# Nanobody designs against a bacterial MPN domain-containing protein

Target, possibly a single domain: MRINFYDARIADDSRTILVKEKGINCESQKTDCPEEISRMLKTLLHMDELAEEHIYMIALNHTCKILGMFLISKGTVSESPASPREIFIRAALIGAVQIILCHNHPSGNPVPSECDMELTKRLKAGGELLNIRLADHIIIGRGSYLSFKEAKLL

Starting nanobody, numbered sequentially like the target: QVQLVESGGGPVEAGGSLRLSCAASGRINSDYVMAWFRQAPGKEREFLSVLFLRSGITSIADSVKGRFTMSRDPAKITVYLQMNGLKPEDTAVYYCAAQNMRYVGNVANANEYNDWGQGTQVTVSS

The two are predicted to dock like this:
């Protein structure tokens, strides 16, 4: 399976468009298994080794196939929280019906912060309104992960 | 090297309340997660609640949401399970568990936890 990465850019007519930046071949793609998603993120993006927080969105269709992945932001979520607007613009443009939010903690500890909880709450509410469901939020630690769905936080 | 001691179980009438306690000692710190499970006769252990020691964030399983609440005593590593509106179906042995977040994946999976208490019996009569 090939996973494509997109960026949102401004076209000549000032509209937001998606540009494919790269594609990576991936062996296993169980998007309903947080452990497999965590392994994919570590293999493809080295998220357990990054020196700062990176937030990615995985966009899914109605059969849970990956439509694409987006780097949403770099830097501490508590200081510069990701905007639901930026997330849902990208999700809508690629035709997602579900999304998975992913980020790492450089400390190696995947315990959710209050900022992670607030972002998840906002994305859940926005997703319910737009019919673009937040299927999970996964935090990548070192040798570990936390799934909001598994932890009953979603 | 983490020791867990549950207390507060016993018989209770349907509709009643109990508060379970789990005192943790040994090499346990803020990097740990603590959870409550229960096991009815002939059943597998069922996840009830989790508390992350670093943040104090908790969650509760859907089957007991609105009736059970998890909390902690910040002065000691002690967690509580407040159980209200008890039903005969809540009859089980209740277990406290702990694991270092460094090694955990699915916090609702009993197999992720290395440290367990002996359990405390809760019996709800009709």
């Amino acid at each position: 399976m090939r996973i494509n990465f997109y960026d949102a850019r401004i076209a000549d007519d000032s509209r937001t468009i998606l540009v494919k930046e790269k594609g990576i071949n991936c062996e296993s793609q169980k998007t309903d298994c947080p452990e497999e998603i965590s392994r994919m993120l570590k293999t493809l993006l080295h998220m357990d080794e990054l020196a700062e927080e990176h937030i990615y969105m995985i966009a899914l269709n109605h059969t849970c196939k990956i439509l694409g992945m987006f780097l949403i932001s770099k830097g501490t979520v508590s200081e510069s929280p990701a905007s639901p607007r930026e997330i849902f613009i990208r999700a809508a443009l690629i035709g997602a019906v579900q999304i998975i939010l992913c980020h790492n903690h450089p400390s190696g500890n995947p315990v959710p912060s209050e900022c992670d909880m607030e972002l998840t709450k906002r994305l859940k509410a926005g997703g319910e309104l737009l019919n673009i469901r937040l299927a999970d939020h996964i935090i990548i630690g070192r040798g570990s992960y936390l799934s909001f769905k598994e932890a009953k936080l979603l | 090297q983490v020791q867990l001691v549950e207390s507060g179980g016993g018989p209770v009438e349907a509709g009643g309340s109990l508060r379970l306690s789990c005192a943790a000692s040994g090499r346990i710190n803020s990097d740990y997660v603590m959870a409550w499970f229960r096991q009815a006769p002939g059943k597998e252990r069922e996840f009830l609640s989790v508390l992350f020691l670093r943040s104090g964030i908790t969650s509760i399983a859907d089957s007991v949401k609105g009736r059970f609440t998890m909390s902690r005593d910040p002065a000691k590593i002690t967690v509580y399970l407040q159980m209200n509106g008890l039903k005969p179906e809540d009859t089980a042995v209740y277990y406290c568990a702990a694991q270092n977040m460094r090694y955990v994946g699915n916090v609702a999976n009993a197999n992720e936890y290395n440290d367990w208490g002996q359990g405390t019996q809760v019996t709800v009569s009709s």

All structures and outcomes here are computed predictions, not laboratory measurements.

## Design 1

Q: The binder's Phe52 rests against target Val111, Pro112 and Leu146, and its Val107 against Ala151. Its Ser55 grazes Val111 and Pro112, and its Val104 grazes Ser144 and Tyr145. Is F52W/S55G/V104N/V107F a gain, loss or neutral for binding?

A: A large predicted loss. No reliable complex emerges. The larger rings may crowd their sites, but no single mutation can be blamed.

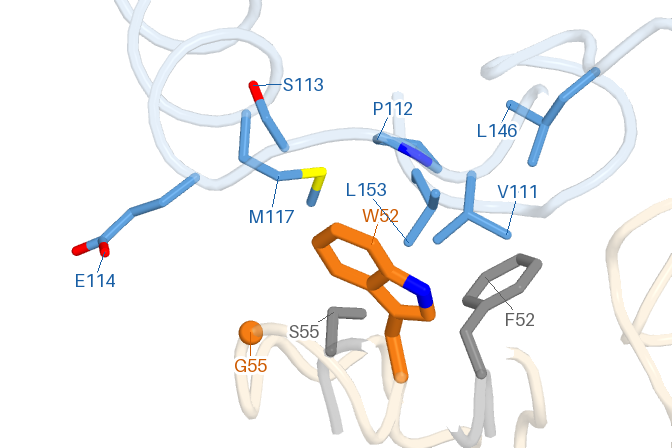
F52W and S55G near target Val111, Pro112 and Leu146, with old side chains gray, new ones orange and target residues blue. Each close-up shows one of several predicted models, with close polar atoms joined by dashes; the discussion ignores those that don't recur across predictions.

## Design 2

Q: Binder Gly105 lightly touches target Tyr145 and Glu150. Would you expect G105S to help engagement?

A: No, it should greatly hinder it. The binding mode becomes uncertain. The contacts do not explain why, though serine may fit poorly in this version of the CDR3 loop.

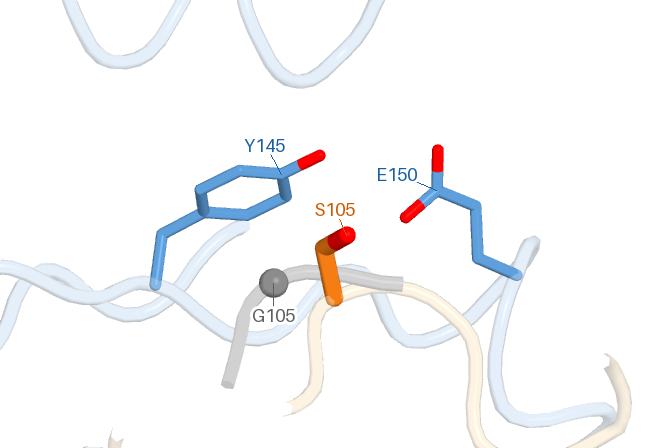
G105S with target Tyr145 and Glu150.

## Design 3

Q: Binder Arg102 skims target Arg142, Gly143 and Ser144. Does R102L help or hurt?

A: It is predicted to help, and this design becomes the parent for further mutations. Leu102 lies against target Asn109 and makes a backbone hydrogen bond to Ser144. Removing a positive charge near target Arg142 may let the loop settle.

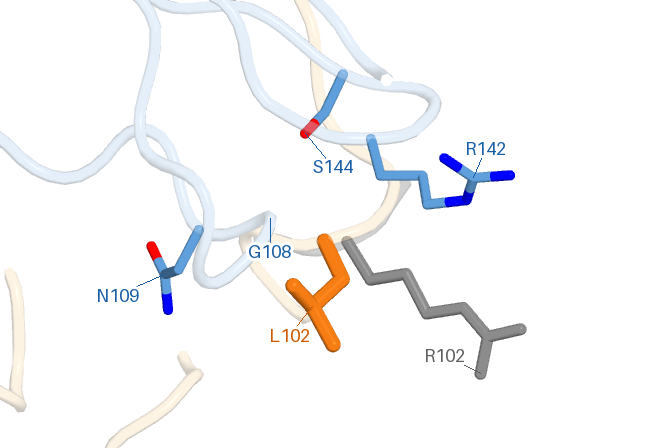
R102L with target Asn109, Arg142 and Ser144.

## Design 4

Q: Binder Ile57 leans on target Met117, and binder Val104 shares a backbone hydrogen bond with Tyr145. The binder's Tyr103 brushes Gly143 and Ser144, and its Ala108 brushes Glu150. Label I57V/Y103F/V104T/A108R as gain, loss or neutral.

A: A large predicted loss, with no dependable placement of the binder. Reduced contact with Met117 or arginine's bulk could contribute, but neither is tested alone.

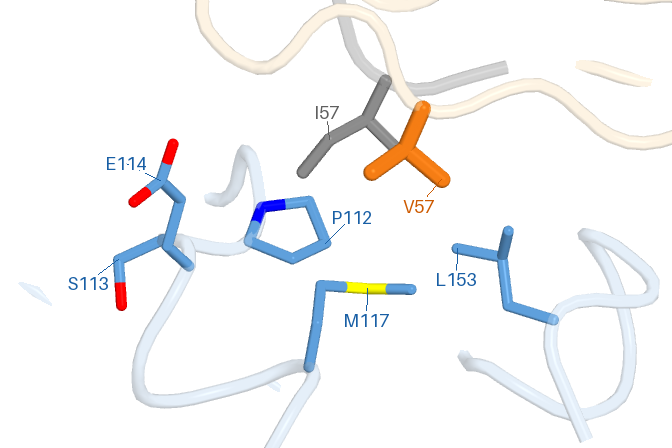
I57V near target Glu114, Met117 and Leu153.

## Design 5

Q: Binder Asp31 hydrogen-bonds to target Asn109, while binder Asn100 has no lasting contact. The binder's Met101 covers Pro110 and Val111, its Leu102 meets Asn109, and both backbones bond to Ser144. Should D31N/N100P/M101L/L102K help engagement?

A: No, it should strongly hinder it. No credible complex forms. Proline may distort the loop, or lysine may restore an unwelcome charge, but the effects cannot be separated.

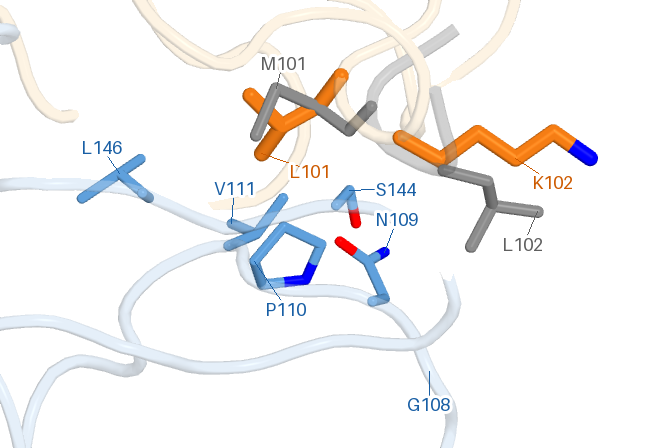
M101L and L102K with target Asn109, Pro110, Val111 and Ser144.

## Design 6

Q: Binder Arg54 only grazes target Asn109. Does R54G help or hurt?

A: Neither, by prediction, so the parent stays. Gly54 has no persistent target contact, suggesting that the arginine contributes little.

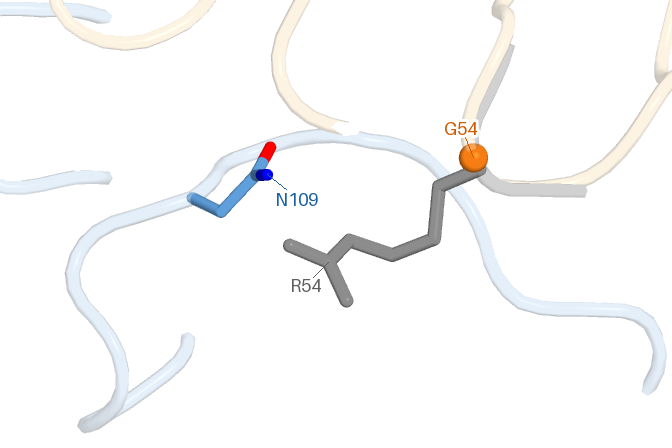
R54G with target Asn109.

## Design 7

Q: Binder Gly105 still brushes target Tyr145 and Glu150. Is G105F a gain, loss or neutral?

A: A large predicted loss. The binder cannot be placed reliably, perhaps because this loop leaves no room for a ring.

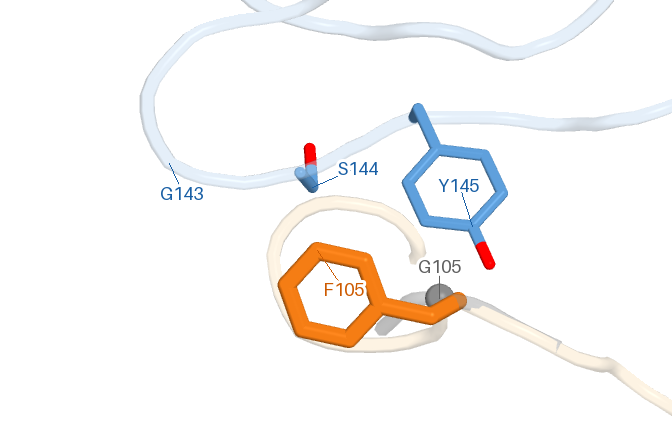
G105F with target Gly143, Ser144 and Tyr145.

## Design 8

Q: Binder Met101 contacts target Pro110, Val111 and Ser144, and binder Val104 bonds to Tyr145's backbone. The binder's Gly105 and Ala108 both graze Glu150, with Gly105 also skimming Tyr145. Would you expect M101L/V104G/G105S/A108S to help?

A: Yes, it should help, and it becomes the parent. Ser105 lies against target Tyr145 and hydrogen-bonds to its backbone, while Ser108 bonds to Glu150's backbone. Leu101 keeps the Ser144 bond but packs less, Gly104 gives up the Tyr145 bond, and binder Phe52 gains contact with Pro112 and Leu153.

G105S alone is a predicted loss, so context matters. A flexible Gly104 may let the serine fit, though no mutation earns individual credit.

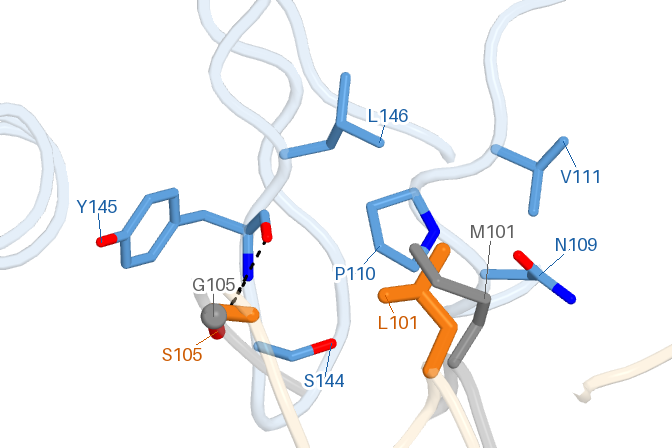
M101L and G105S with target Pro110, Val111, Ser144 and Tyr145.

## Design 9

Q: Binder Ser55 makes only glancing contact with target Val111 and Pro112. Does S55N help or hurt?

A: It helps in the prediction and joins the parent. Asn55 hydrogen-bonds to the backbone of target Pro112, which the longer amide side chain probably reaches more easily.

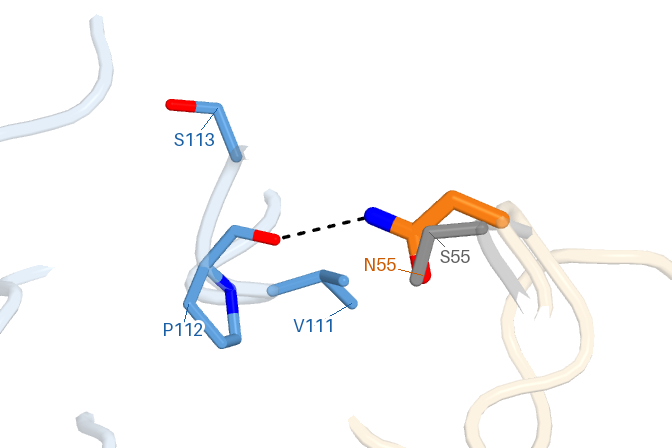
S55N with target Val111, Pro112 and Ser113.

## Design 10

Q: Binder Phe52 now nestles among target Val111, Pro112, Leu146 and Leu153. Label F52Y as gain, loss or neutral.

A: A large predicted loss, leaving no trustworthy binding mode. This nonpolar patch probably offers the added hydroxyl neither space nor a partner.

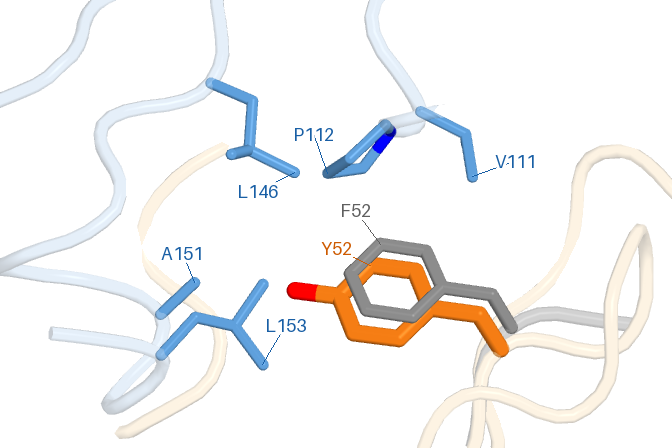
F52Y with target Val111, Pro112, Leu146 and Leu153.

## Design 11

Q: Binder Thr58 just brushes target Leu153. Should T58I help engagement?

A: No, predicted engagement seems unaffected, and the parent stays. Ile58 also only brushes Leu153, although binder Ile57 gains contact with Pro112. Position 58 is probably too peripheral to matter much.

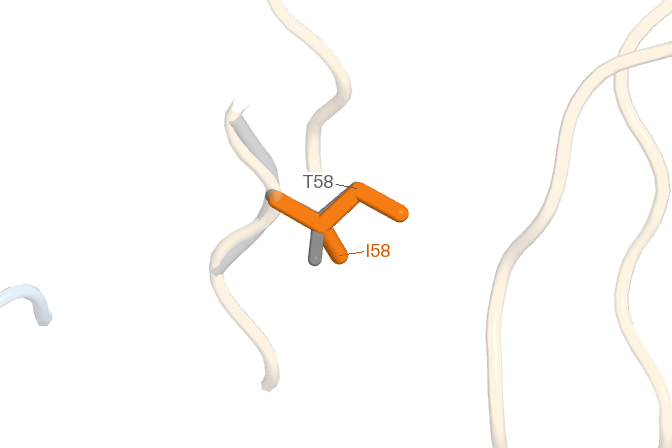
T58I, with no target residue close enough to draw.

## Design 12

Q: Binder Ser59 hydrogen-bonds to the backbones of target Ala151 and Lys152 and rests against Leu153. Does S59T help or hurt?

A: It is predicted to hurt. Thr59 keeps the Ala151 bond and Leu153 contact but loses the Lys152 bond, and binder Phe52 loses Leu153. The added methyl may disturb a close fit.

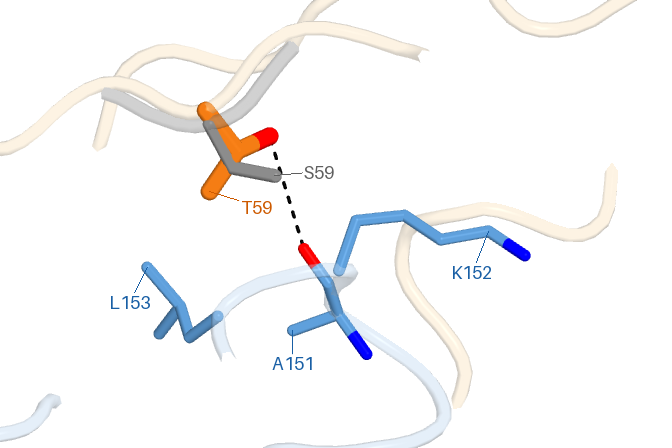
S59T with target Ala151, Lys152 and Leu153.

## Design 13

Q: Binder Ser108 bonds to the backbone of target Glu150 and lies against Lys152. Is S108D a gain, loss or neutral?

A: A large predicted loss. Asp108 forms a salt bridge with Lys152, but the Glu150 bond disappears. Binder Leu101 also loses the parent's contact with Val111, and Leu102 its Ser144 bond. The charge pair seems to come at the cost of the loop's overall fit.

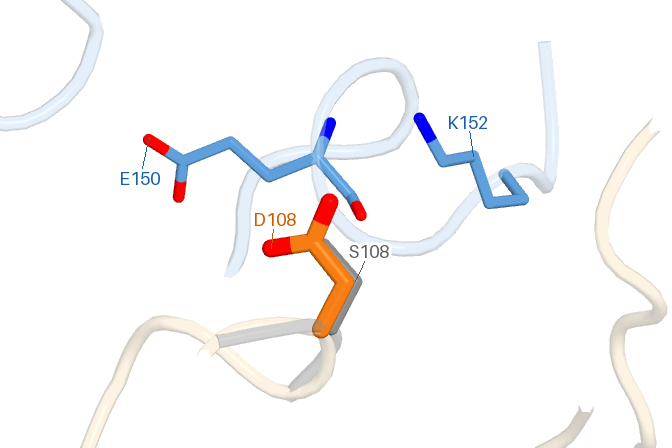
S108D with target Glu150 and Lys152.

## Design 14

Q: Binder Leu102 engages target Asn109 and Ser144, and binder Tyr103 skims Gly143 and Ser144. The binder's Ser105 bonds to Tyr145, and its Asn106 rests against Glu150. Would you expect L102P/Y103F/S105R/N106V to help?

A: No, it should greatly hinder engagement. Pro102 and Phe103 make no lasting contact, Arg105 merely grazes Glu150, and Val106 keeps that contact.

Elsewhere, binder Arg54 gains Asn109, and Ser59 leans on Lys152 but loses its Ala151 bond. Binder Phe47 loses Lys152, and Phe52 loses Pro112. Proline's missing backbone NH and arginine's bulk are plausible causes, but neither is isolated.

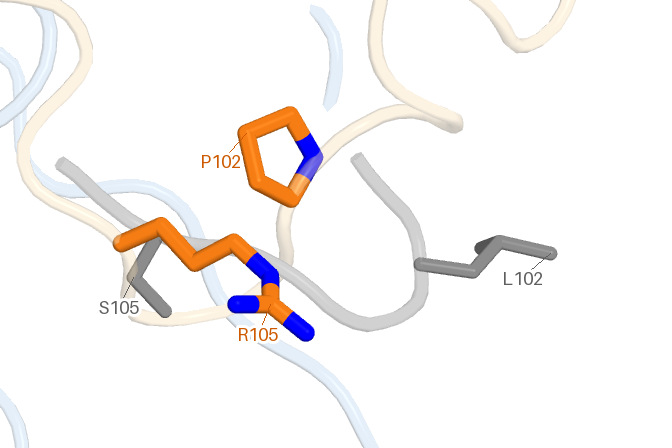
S105R and L102P, with the old binder laid onto the new pose and no target residue close enough to draw.

## Design 15

Q: Binder Leu101 covers target Pro110 and Val111, binder Leu102 meets Asn109, and both bond to Ser144. The binder's Gly104 skims Ser144 and Tyr145, and its Asn106 contacts Glu150. Does L101F/L102F/G104L/N106G help or hurt?

A: It hurts greatly in the prediction, with no convincing complex. Three bulkier residues may overcrowd the loop, though the culprit is unknown.

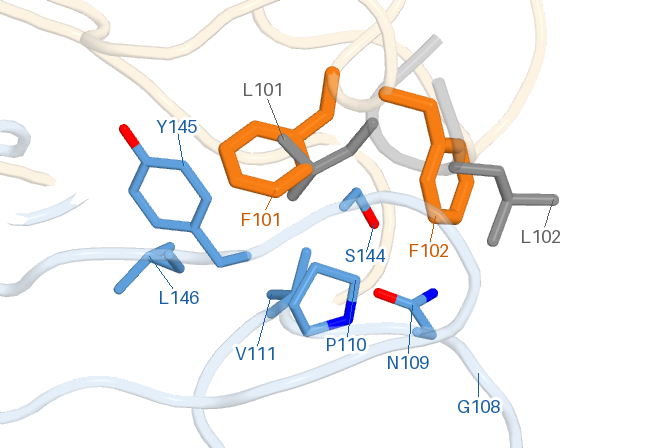
L101F and L102F with target Asn109, Pro110, Val111 and Ser144.

## Design 16

Q: Binder Phe52 sits against target Val111, Pro112, Leu146 and Leu153. Label F52L as gain, loss or neutral.

A: A predicted loss. Leu52 only grazes the first three, probably underfilling the patch. Binder Arg54 gains Asn109 and Val111, and Ile57 gains Leu153, but Ser59 loses its Lys152 bond and Leu101 loses Val111.

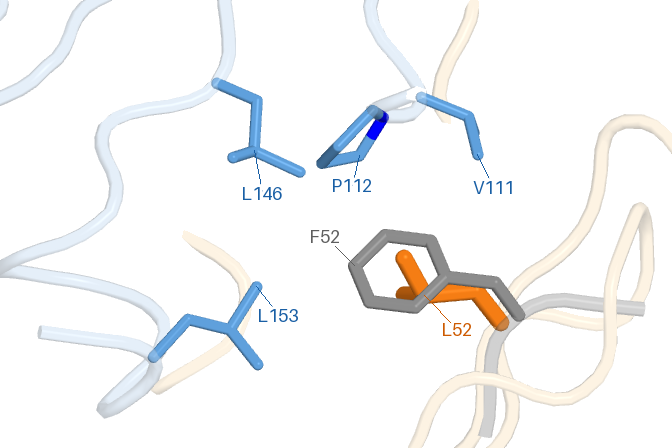
F52L with target Val111, Pro112, Leu146 and Leu153.

## The best design

Design 9 is the best overall, carrying S55N, M101L, R102L, V104G, G105S and A108S. It is predicted to engage far better than the starting nanobody, with a confidently modelled interface.

Its sequence: QVQLVESGGGPVEAGGSLRLSCAASGRINSDYVMAWFRQAPGKEREFLSVLFLRNGITSIADSVKGRFTMSRDPAKITVYLQMNGLKPEDTAVYYCAAQNLLYGSNVSNANEYNDWGQGTQVTVSS

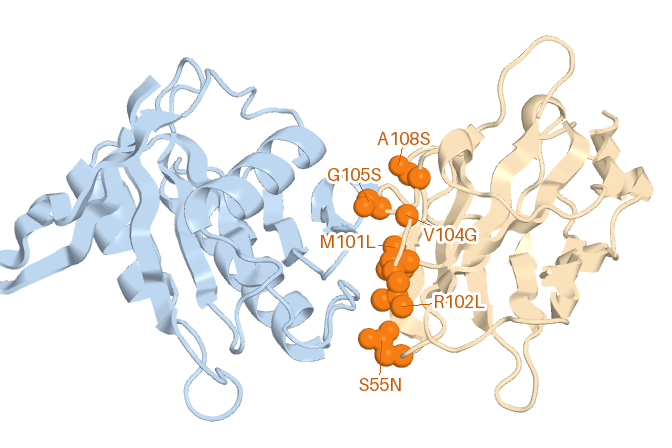
The whole final complex, with the target pale blue, the binder pale orange and side chains that differ from the start as orange spheres.

## What this target wants

The predictions favor phenylalanine at binder position 52, filling the nonpolar patch of target Val111, Pro112, Leu146 and Leu153. In CDR3, they favor leucine at 102, against target Asn109. Leu101 covers Pro110 and Val111, and both leucine backbones bond to Ser144.

They also favor small polar side chains that reach the target's backbone: Asn55 to Pro112, Ser59 to Ala151 and Lys152, Ser105 to Tyr145, and Ser108 to Glu150. Ser105 is favored only in the combination that includes Leu101, Gly104 and Ser108.

Supporting contacts, never tested singly, join binder Asp31 to target Asn109, Phe47 to Lys152, Ile57 to Glu114 and Met117, Asn106 to Glu150, and Val107 to Ala151. Binder positions 54 and 58 tolerate the changes tried.

The predictions argue against tyrosine or leucine at binder position 52, threonine at 59, bulk at 105, and aspartate at 108, even with its salt bridge.